The target was a Roadblock/LAMTOR2 domain-containing protein, possibly just one domain of it: MDYDALAAELRKLRENVSGVTDTVIAATDGIPILTDVAKRVEPAHISALAAADLGIARQAAEVIGLGKLSQTVVFGSAGYMAVYAIGGMSLMVVLGDEGLNLGRLIYETRPVIERVNSILAS

The starting binder was a nanobody of 122 residues: QVQLVESGGGVVQAGGSLRLSCAASGSISNIYIMAWYRQAPGNVRRLVAAISAASGRTNYEDSVRGRFTISRDNAENTVSLQMNSLKPEDTAIYYCNVLTRSSAGGDFDSSWGQGTQVTVSS

Backbone model:
């Protein structure tokens, strides 16, 4: 696994999308794989919460017939947590402050998710 | 409530080894993830290693991969960090962290030890 390439992708995302504060790549069991954290200091806690969130969202998508889950977003009064499914076994968490442009994030993460998935699969 | 007691820190020369230990007690029936973090002077606390209570899956910060080993003793609810080939850059306060899941949902609690100092002299 090319950890330098993963780190570069996370750093670029934070630099390209205003309002992104932290990014974590984790396994679906909640174990952090790689972090780019500036404000949040508990990646294991964040990853566990994100994995649980994604698991519920995946089940909802299946039961309701929404197709393959791609992402879920928690909206708070002080910020956002976006969780992206990456393949069957991984996820990416993007944390943002209240200034996060969610539309910009969605646009920028599409190619990032593909590149991250390719790096994790190698 | 979970109480955590770290031990095993100290002063060691570069190239040496130390083994950190963290004993968990109290409300420990639902341990989900155990982890070690470290905080170097002037820096934020960062994840060093994590282990899943259920699967035993582990992961490590890139700079310690191959040198450090996290392990868990279920019988004594102890998590350990074997630190080999120590470098001056590993000098930090090391904190034990335990994440418990009190229900089947996403209800996680994060508990911290008081920290143990590791100093690696060249």
């Amino acid at each position: 696994m090319d950890y330098d390439a993963l780190a570069a992708e996370l750093r670029k995302l934070r630099e390209n999308v205003s309002g992104v504060t932290d990014t974590v790549i984790a396994a679906t069991d909640g174990i952090p794989i790689l972090t780019d954290v500036a404000k949040r200091v508990e990646p294991a806690h964040i990853s566990a919460l994100a994995a649980a969130d994604l698991g519920i969202a995946r089940q909802a998508a299946e039961v309701i017939g929404l197709g393959k889950l791609s992402q879920t977003v928690v909206f708070g009064s002080a910020g956002y947590m976006a969780v992206y499914a990456i393949g069957g076994m991984s996820l990416m968490v993007v944390l943002g402050d209240e200034g996060l442009n969610l539309g910009r994030l969605i646009y920028e993460t599409r190619p990032v998710i593909e590149r991250v998935n390719s790096i994790l699969a190698s | 409530q979970v109480q955590l007691v770290e031990s095993g820190g100290g002063v060691v020369q570069a190239g040496g080894s130390l083994r950190l230990s963290c004993a968990a007690s109290g409300s420990i029936s639902n341990i989900y993830i155990m982890a070690w973090y470290r905080q170097a002077p002037g820096n934020v606390r960062r994840l060093v290693a994590a282990i899943s209570a259920a699967s035993g899956r582990t992961n490590y910060e890139d700079s310690v991969r191959g040198r450090f080993t996290i392990s868990r003793d279920n019988a004594e609810n102890t998590v350990s960090l074997q630190m080999n080939s120590l470098k001056p850059e590993d000098t930090a306060i090391y904190y034990c962290n335990v994440l418990t899941r009190s229900s089947a949902g996403g209800d996680f609690d994060s508990s911290w030890g008081q920290g143990t100092q590791v100093t690696v002299s060249s």

Residues are numbered sequentially along each chain, not by an antibody scheme. Every structure and every verdict on binding here was computed, and none was measured.

The site had two main parts. One ran from the target's Asp29 through Gly30, Ile31 and Pro32 to Ile33, a loop leading into a strand, and met the nanobody's CDR1 and CDR2. The other began at the target's Glu42 and continued into a helix carrying Pro43, Ala44, His45, Ala48, Leu49 and Ala52, which faced CDR3 and the framework. Each candidate was built on the best design so far, called the reference, and compared with it.

## Candidate 1: Arg57Tyr and Phe108Tyr

Our calculations indicated that Arg57Tyr with Phe108Tyr strongly disfavored complex formation. In CDR2, Arg57 had formed a salt bridge with the target's Asp29 and lain against its Ala27 and Ile31. In CDR3, Phe108 had covered Ala48, Leu49 and Ala52 on the target helix. The candidate could not be placed reliably on the target. Losing the charge pair or bringing a hydroxyl to a nonpolar patch could each have contributed.

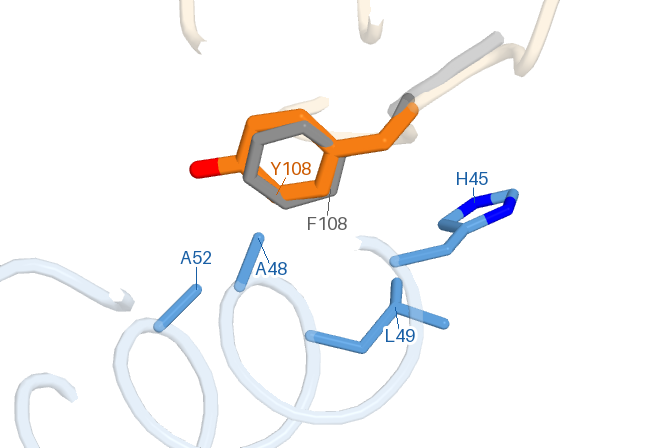
Phe108Tyr overlaid on the reference pose, with the old side chain in gray, the new one in orange, and the target's His45, Ala48, Leu49 and Ala52 in blue. Each close-up shows one of several predicted models, with close polar atoms joined by dashes; the text follows the consensus of the predictions, so the two can differ.

## Candidate 2: Ala50Ile and Ser110Gln

According to the prediction, Ala50Ile and Ser110Gln made the binder far worse at holding the target. Ala50 in CDR2 had only grazed the target's Ile31 and Pro32, while Ser110 in CDR3 had hydrogen bonded to its Glu42 and rested on His45. No convincing complex emerged. Both replacements were larger, so crowding was a possible cause.

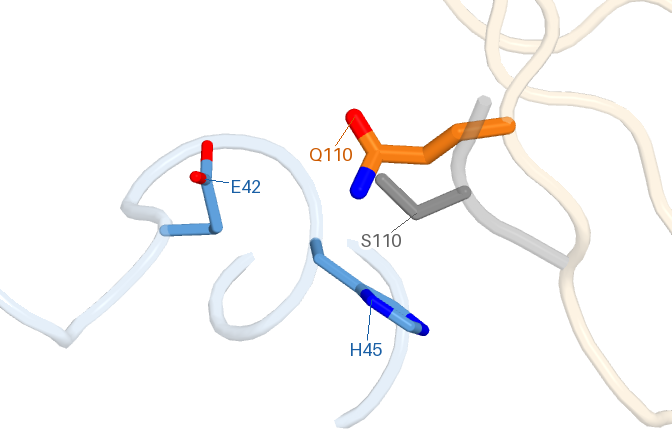
Ser110Gln beside the target's Glu42 and His45.

## Candidate 3: Ser52Asn and Leu99Val

With Ser52Asn and Leu99Val, the binder was expected to bind the target better. In CDR2, Asn52 kept serine's contact with the target's Ile31 and added a hydrogen bond to the backbone of Asp29, plausibly thanks to its longer reach. In CDR3, the compact Val99 touched both Ala44 and His45 of the target, where leucine had touched only His45.

Other binder residues shifted too. Val44 met the target's Lys39, and Phe108 gained a backbone hydrogen bond to His45, while Tyr37 stopped packing against Glu42 and Asn59 against Pro32. Both mutations entered the reference, though neither could be credited alone.

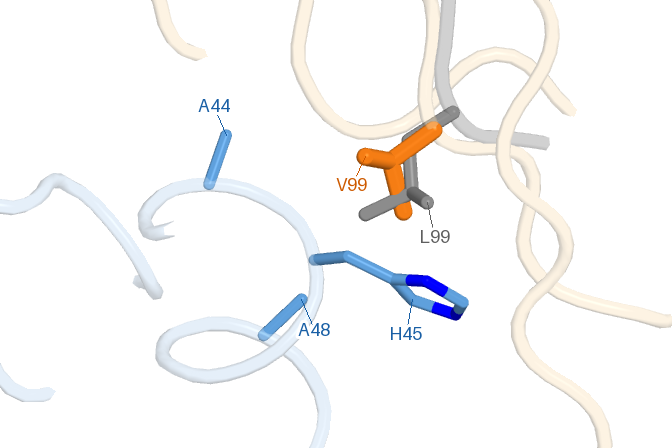
Leu99Val with the target's Ala44, His45 and Ala48.

## Candidate 4: Asn59Asp and Ser110Gln

Following Asn59Asp and Ser110Gln, the modelled complex was much less stable. Asn59 in CDR2 had hydrogen bonded to the backbone of the target's Pro32 and Ile33, and aspartate lacks the amide that lets asparagine donate such bonds. Glutamine again replaced the serine that bonded to the target's Glu42. Either change could have mattered, and the binder's position was left uncertain.

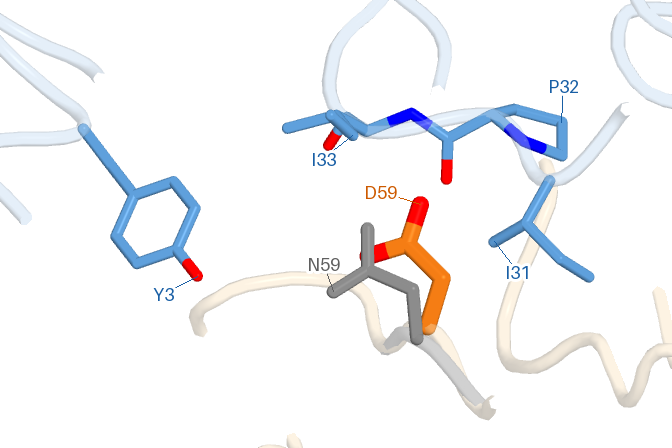
Asn59Asp overlaid on the reference pose, near the target's Tyr3, Ile31, Pro32 and Ile33.

## Candidate 5: Tyr32Trp and Ile33Met

Predicted engagement of the target by the Tyr32Trp and Ile33Met variant waned sharply. In CDR1, Trp32 stayed against the target's Ala48 but lost tyrosine's hydrogen bond to the Asp29 backbone. Met33 kept isoleucine's contacts with the target's Gly30 and Ile31 and also reached its Pro32 and Ala44. Touching more of the target did not make a better design, and the contacts gave no clear account of so large a drop.

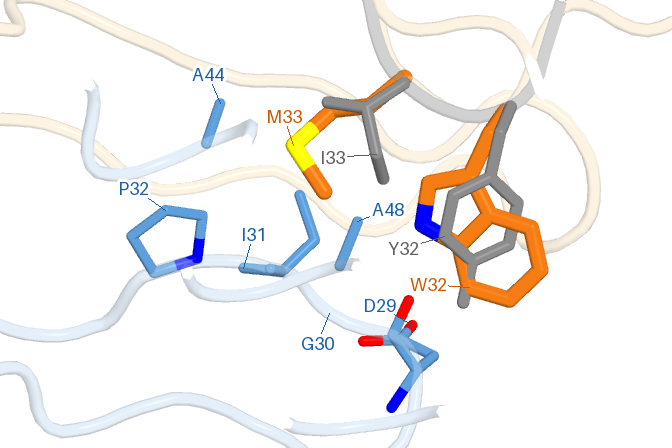
Tyr32Trp and Ile33Met with the target's Asp29, Gly30, Ile31, Pro32, Ala44 and Ala48.

## Candidate 6: Asn52Tyr and Ser110Pro

Asn52Tyr with Ser110Pro greatly weakened predicted binding, leaving no dependable model of the complex. A bulky ring replaced the amide that had bonded to the target's Asp29 backbone. Proline removed the hydroxyl beside the target's Glu42 and may also have constrained the CDR3 backbone.

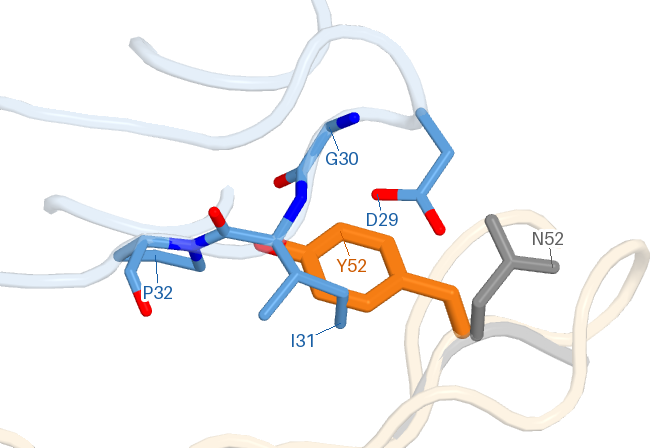
Asn52Tyr overlaid on the reference pose, by the target's Asp29, Gly30, Ile31 and Pro32.

## Candidate 7: Tyr32Lys and Arg57Asp

The calculations indicated that Tyr32Lys and Arg57Asp heavily disfavored the complex. Aspartate put a negative charge where arginine had paired with the target's Asp29, making repulsion a likely contributor. Lysine also removed the tyrosine that had linked the target's Asp29 backbone and Ala48. With no trustworthy binding geometry, the two effects could not be separated.

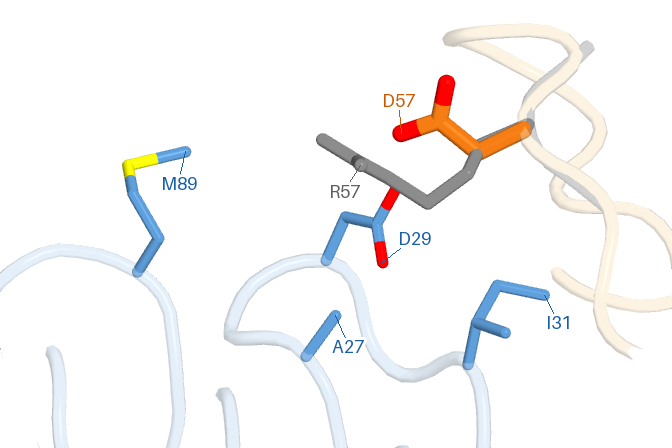
Arg57Asp overlaid on the reference pose, with the target's Ala27, Asp29, Ile31 and Met89.

## Candidate 8: Tyr32Arg

According to the prediction, Tyr32Arg made the binder better at holding the target. Tyrosine had bonded to the target's Asp29 backbone and leaned on Ala48, yet arginine made no consistent contact at all, so the contacts did not explain the gain. The result did show that this tyrosine was dispensable, which shifted suspicion toward Arg57Asp in the previous candidate. Arg32 joined the reference.

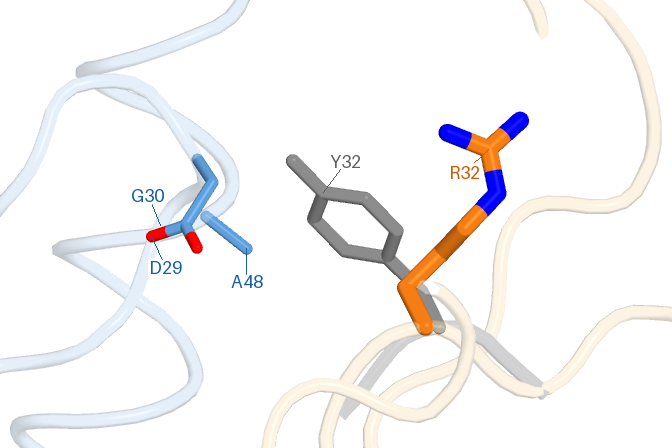
Tyr32Arg near the target's Asp29, Gly30 and Ala48.

## Candidate 9: Asn52Tyr and Phe108Arg

With Asn52Tyr and Phe108Arg, the binder was expected to bind far worse. Tyrosine again displaced the hydrogen bonding asparagine at the target's Asp29 loop. Arginine brought a charge to the target's Ala48, Leu49 and Ala52, whose side chains offer nothing to balance one. Both were plausible liabilities, and the model settled on no clear arrangement.

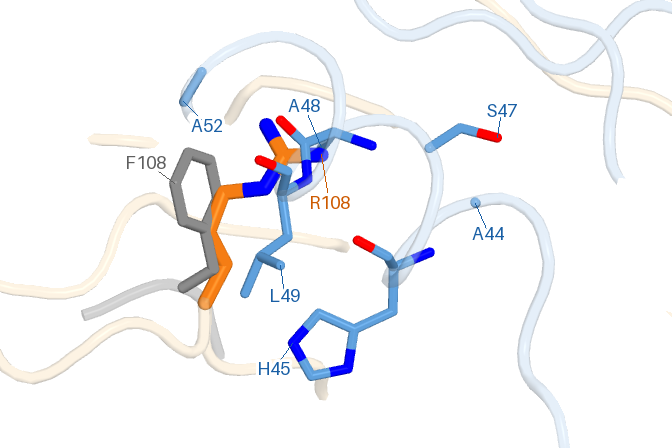
Phe108Arg overlaid on the reference pose, along the target's Ala44, His45, Ser47, Ala48, Leu49 and Ala52.

## Candidate 10: Phe108Leu and Ser110Tyr

After Phe108Leu and Ser110Tyr, the computed complex was far less stable, and its geometry was unreliable. Leucine remained nonpolar but offered less surface than phenylalanine to the target's Ala48, Leu49 and Ala52. Tyrosine kept a hydroxyl, but on a side chain perhaps too long for serine's place beside the target's Glu42 and His45.

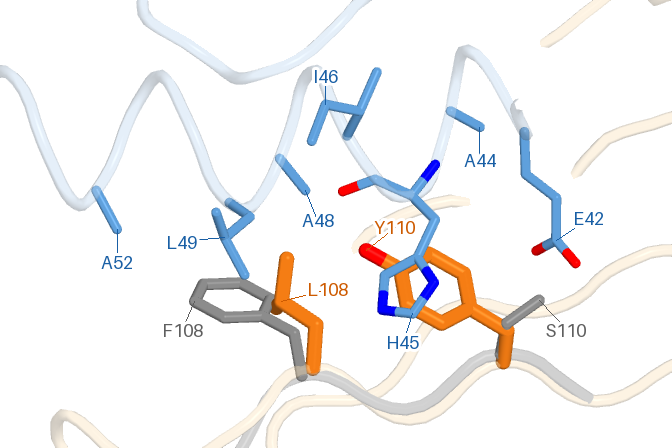
Phe108Leu and Ser110Tyr overlaid on the reference pose, with target residues including Glu42, His45, Ala48, Leu49 and Ala52.

## Candidate 11: Arg101Lys and Ser103Thr

Predicted engagement by the Arg101Lys and Ser103Thr variant stayed about the same. Arg101 had only brushed the target's Ala52, and Lys101 made no lasting contact. Neither serine nor threonine at 103 held on to the target. These conservative CDR3 changes probably lay too far toward the edge to matter, and they were not kept.

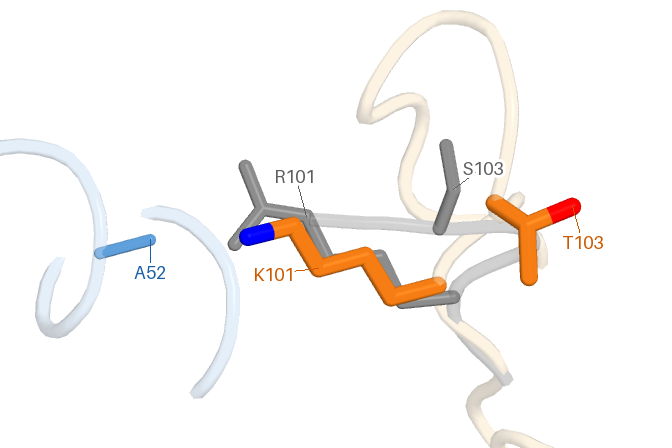
Arg101Lys and Ser103Thr with the target's Ala52.

## Candidate 12: Asn59Leu and Ser110His

Asn59Leu with Ser110His severely weakened predicted binding, and no credible placement was found. Leucine is close to asparagine in size, but its side chain cannot hydrogen bond to the backbone at the target's Pro32 and Ile33. Histidine put another large group beside the target's Glu42. Since both candidates that changed Asn59 also changed Ser110, the importance of Asn59 remained open.

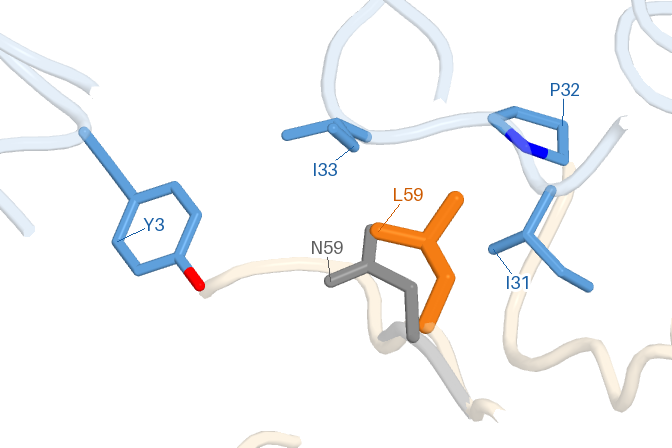
Asn59Leu overlaid on the reference pose, beside the target's Tyr3, Ile31, Pro32 and Ile33.

## Candidate 13: Asn52Ser and Asp109Ser

Our calculations indicated that Asn52Ser with Asp109Ser disfavored complex formation. The restored Ser52 still touched the target's Ile31 but lacked the hydrogen bond to the Asp29 backbone. Position 109 in CDR3 merely skimmed the target's His45 with either residue. The missing bond was the likelier cause, consistent with candidate 3, although the lost charge at 109 could not be excluded.

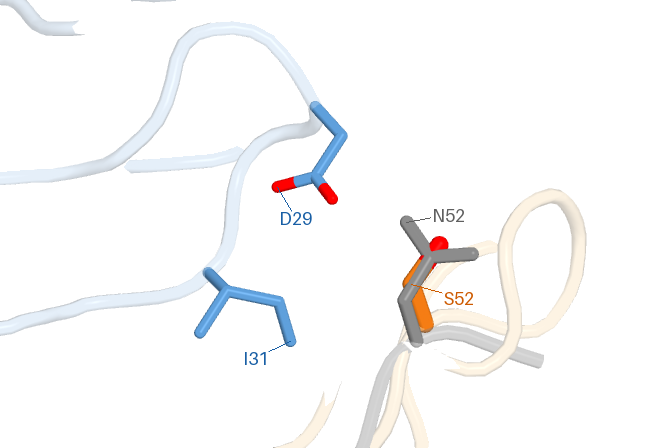
Asn52Ser next to the target's Asp29 and Ile31.

## Candidate 14: Ala50Trp and Arg57Leu

In the prediction, Ala50Trp and Arg57Leu made the binder much worse at holding the target, with no well-defined complex. Tryptophan may have been too large for alanine's spot by the target's Ile31 and Pro32. Leucine could in principle pack against Ile31 as arginine had, but could not form the salt bridge to Asp29.

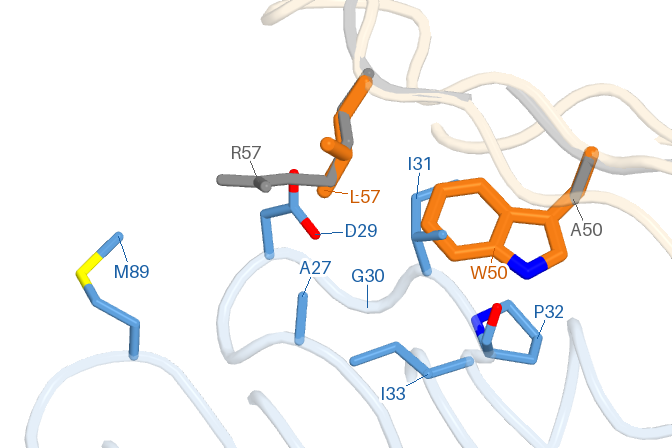
Ala50Trp and Arg57Leu overlaid on the reference pose, with target residues including Asp29, Ile31, Pro32 and Ile33.

## Candidate 15: Thr58Ser and Asp107Gln

With Thr58Ser and Asp107Gln, the binder was expected to bind better. Position 58 in CDR2 made only glancing contact with the target's Ile31 before and after, and position 107 in CDR3 had no persistent contact in either form. The binder's Arg57 stopped packing against the target's Asp29 but kept the salt bridge. Nothing in these contacts accounted for the improvement. Both mutations were kept.

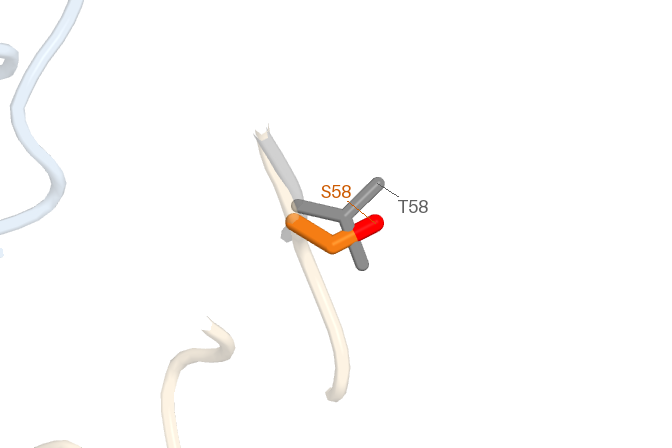
Thr58Ser, with no target residue close enough to be drawn.

## The final design and the target's preferences

Candidate 15 was the best design overall, carrying Tyr32Arg, Ser52Asn, Thr58Ser, Leu99Val and Asp107Gln. Its interface was modelled with confidence, and its predicted binding was far better than that of the start.

Its sequence was: QVQLVESGGGVVQAGGSLRLSCAASGSISNIRIMAWYRQAPGNVRRLVAAINAASGRSNYEDSVRGRFTISRDNAENTVSLQMNSLKPEDTAIYYCNVVTRSSAGGQFDSSWGQGTQVTVSS

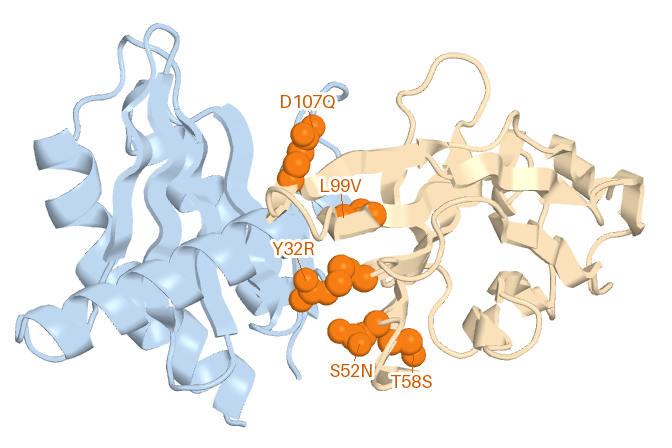
The final complex, with the target in pale blue, the binder in pale orange and the side chains that differ from the start as orange spheres.

At the target's Asp29 loop, the predictions favored a binder with a positive Arg57 for the salt bridge and modestly sized amides, Asn52 and Asn59, for bonds to the backbone. The binder's Ile33 supplied nonpolar packing against Gly30 and Ile31, with a small Ala50 nearby.

Along the target helix, they favored a compact Val99 against Ala44 and His45, a nonpolar aromatic Phe108 over Ala48, Leu49 and Ala52, and a small hydrogen bonding Ser110 at Glu42. The binder's framework completed the interface, with Tyr37 and Leu47 around the target's Pro43, Trp112 at Glu42, Val44 at Lys39 and Arg65 at Tyr3, though none of these was varied.

The predictions argued against removing the positive charge at binder position 57, adding bulk at 50, putting tyrosine at 52, or replacing Phe108 or Ser110. All of those changes came in pairs, so the warning against any single one is an inference. Gains also came from Arg32 and from Ser58 with Gln107, which had little or no direct contact, so the predictions favored preserving the central contacts while exploring the residues around them.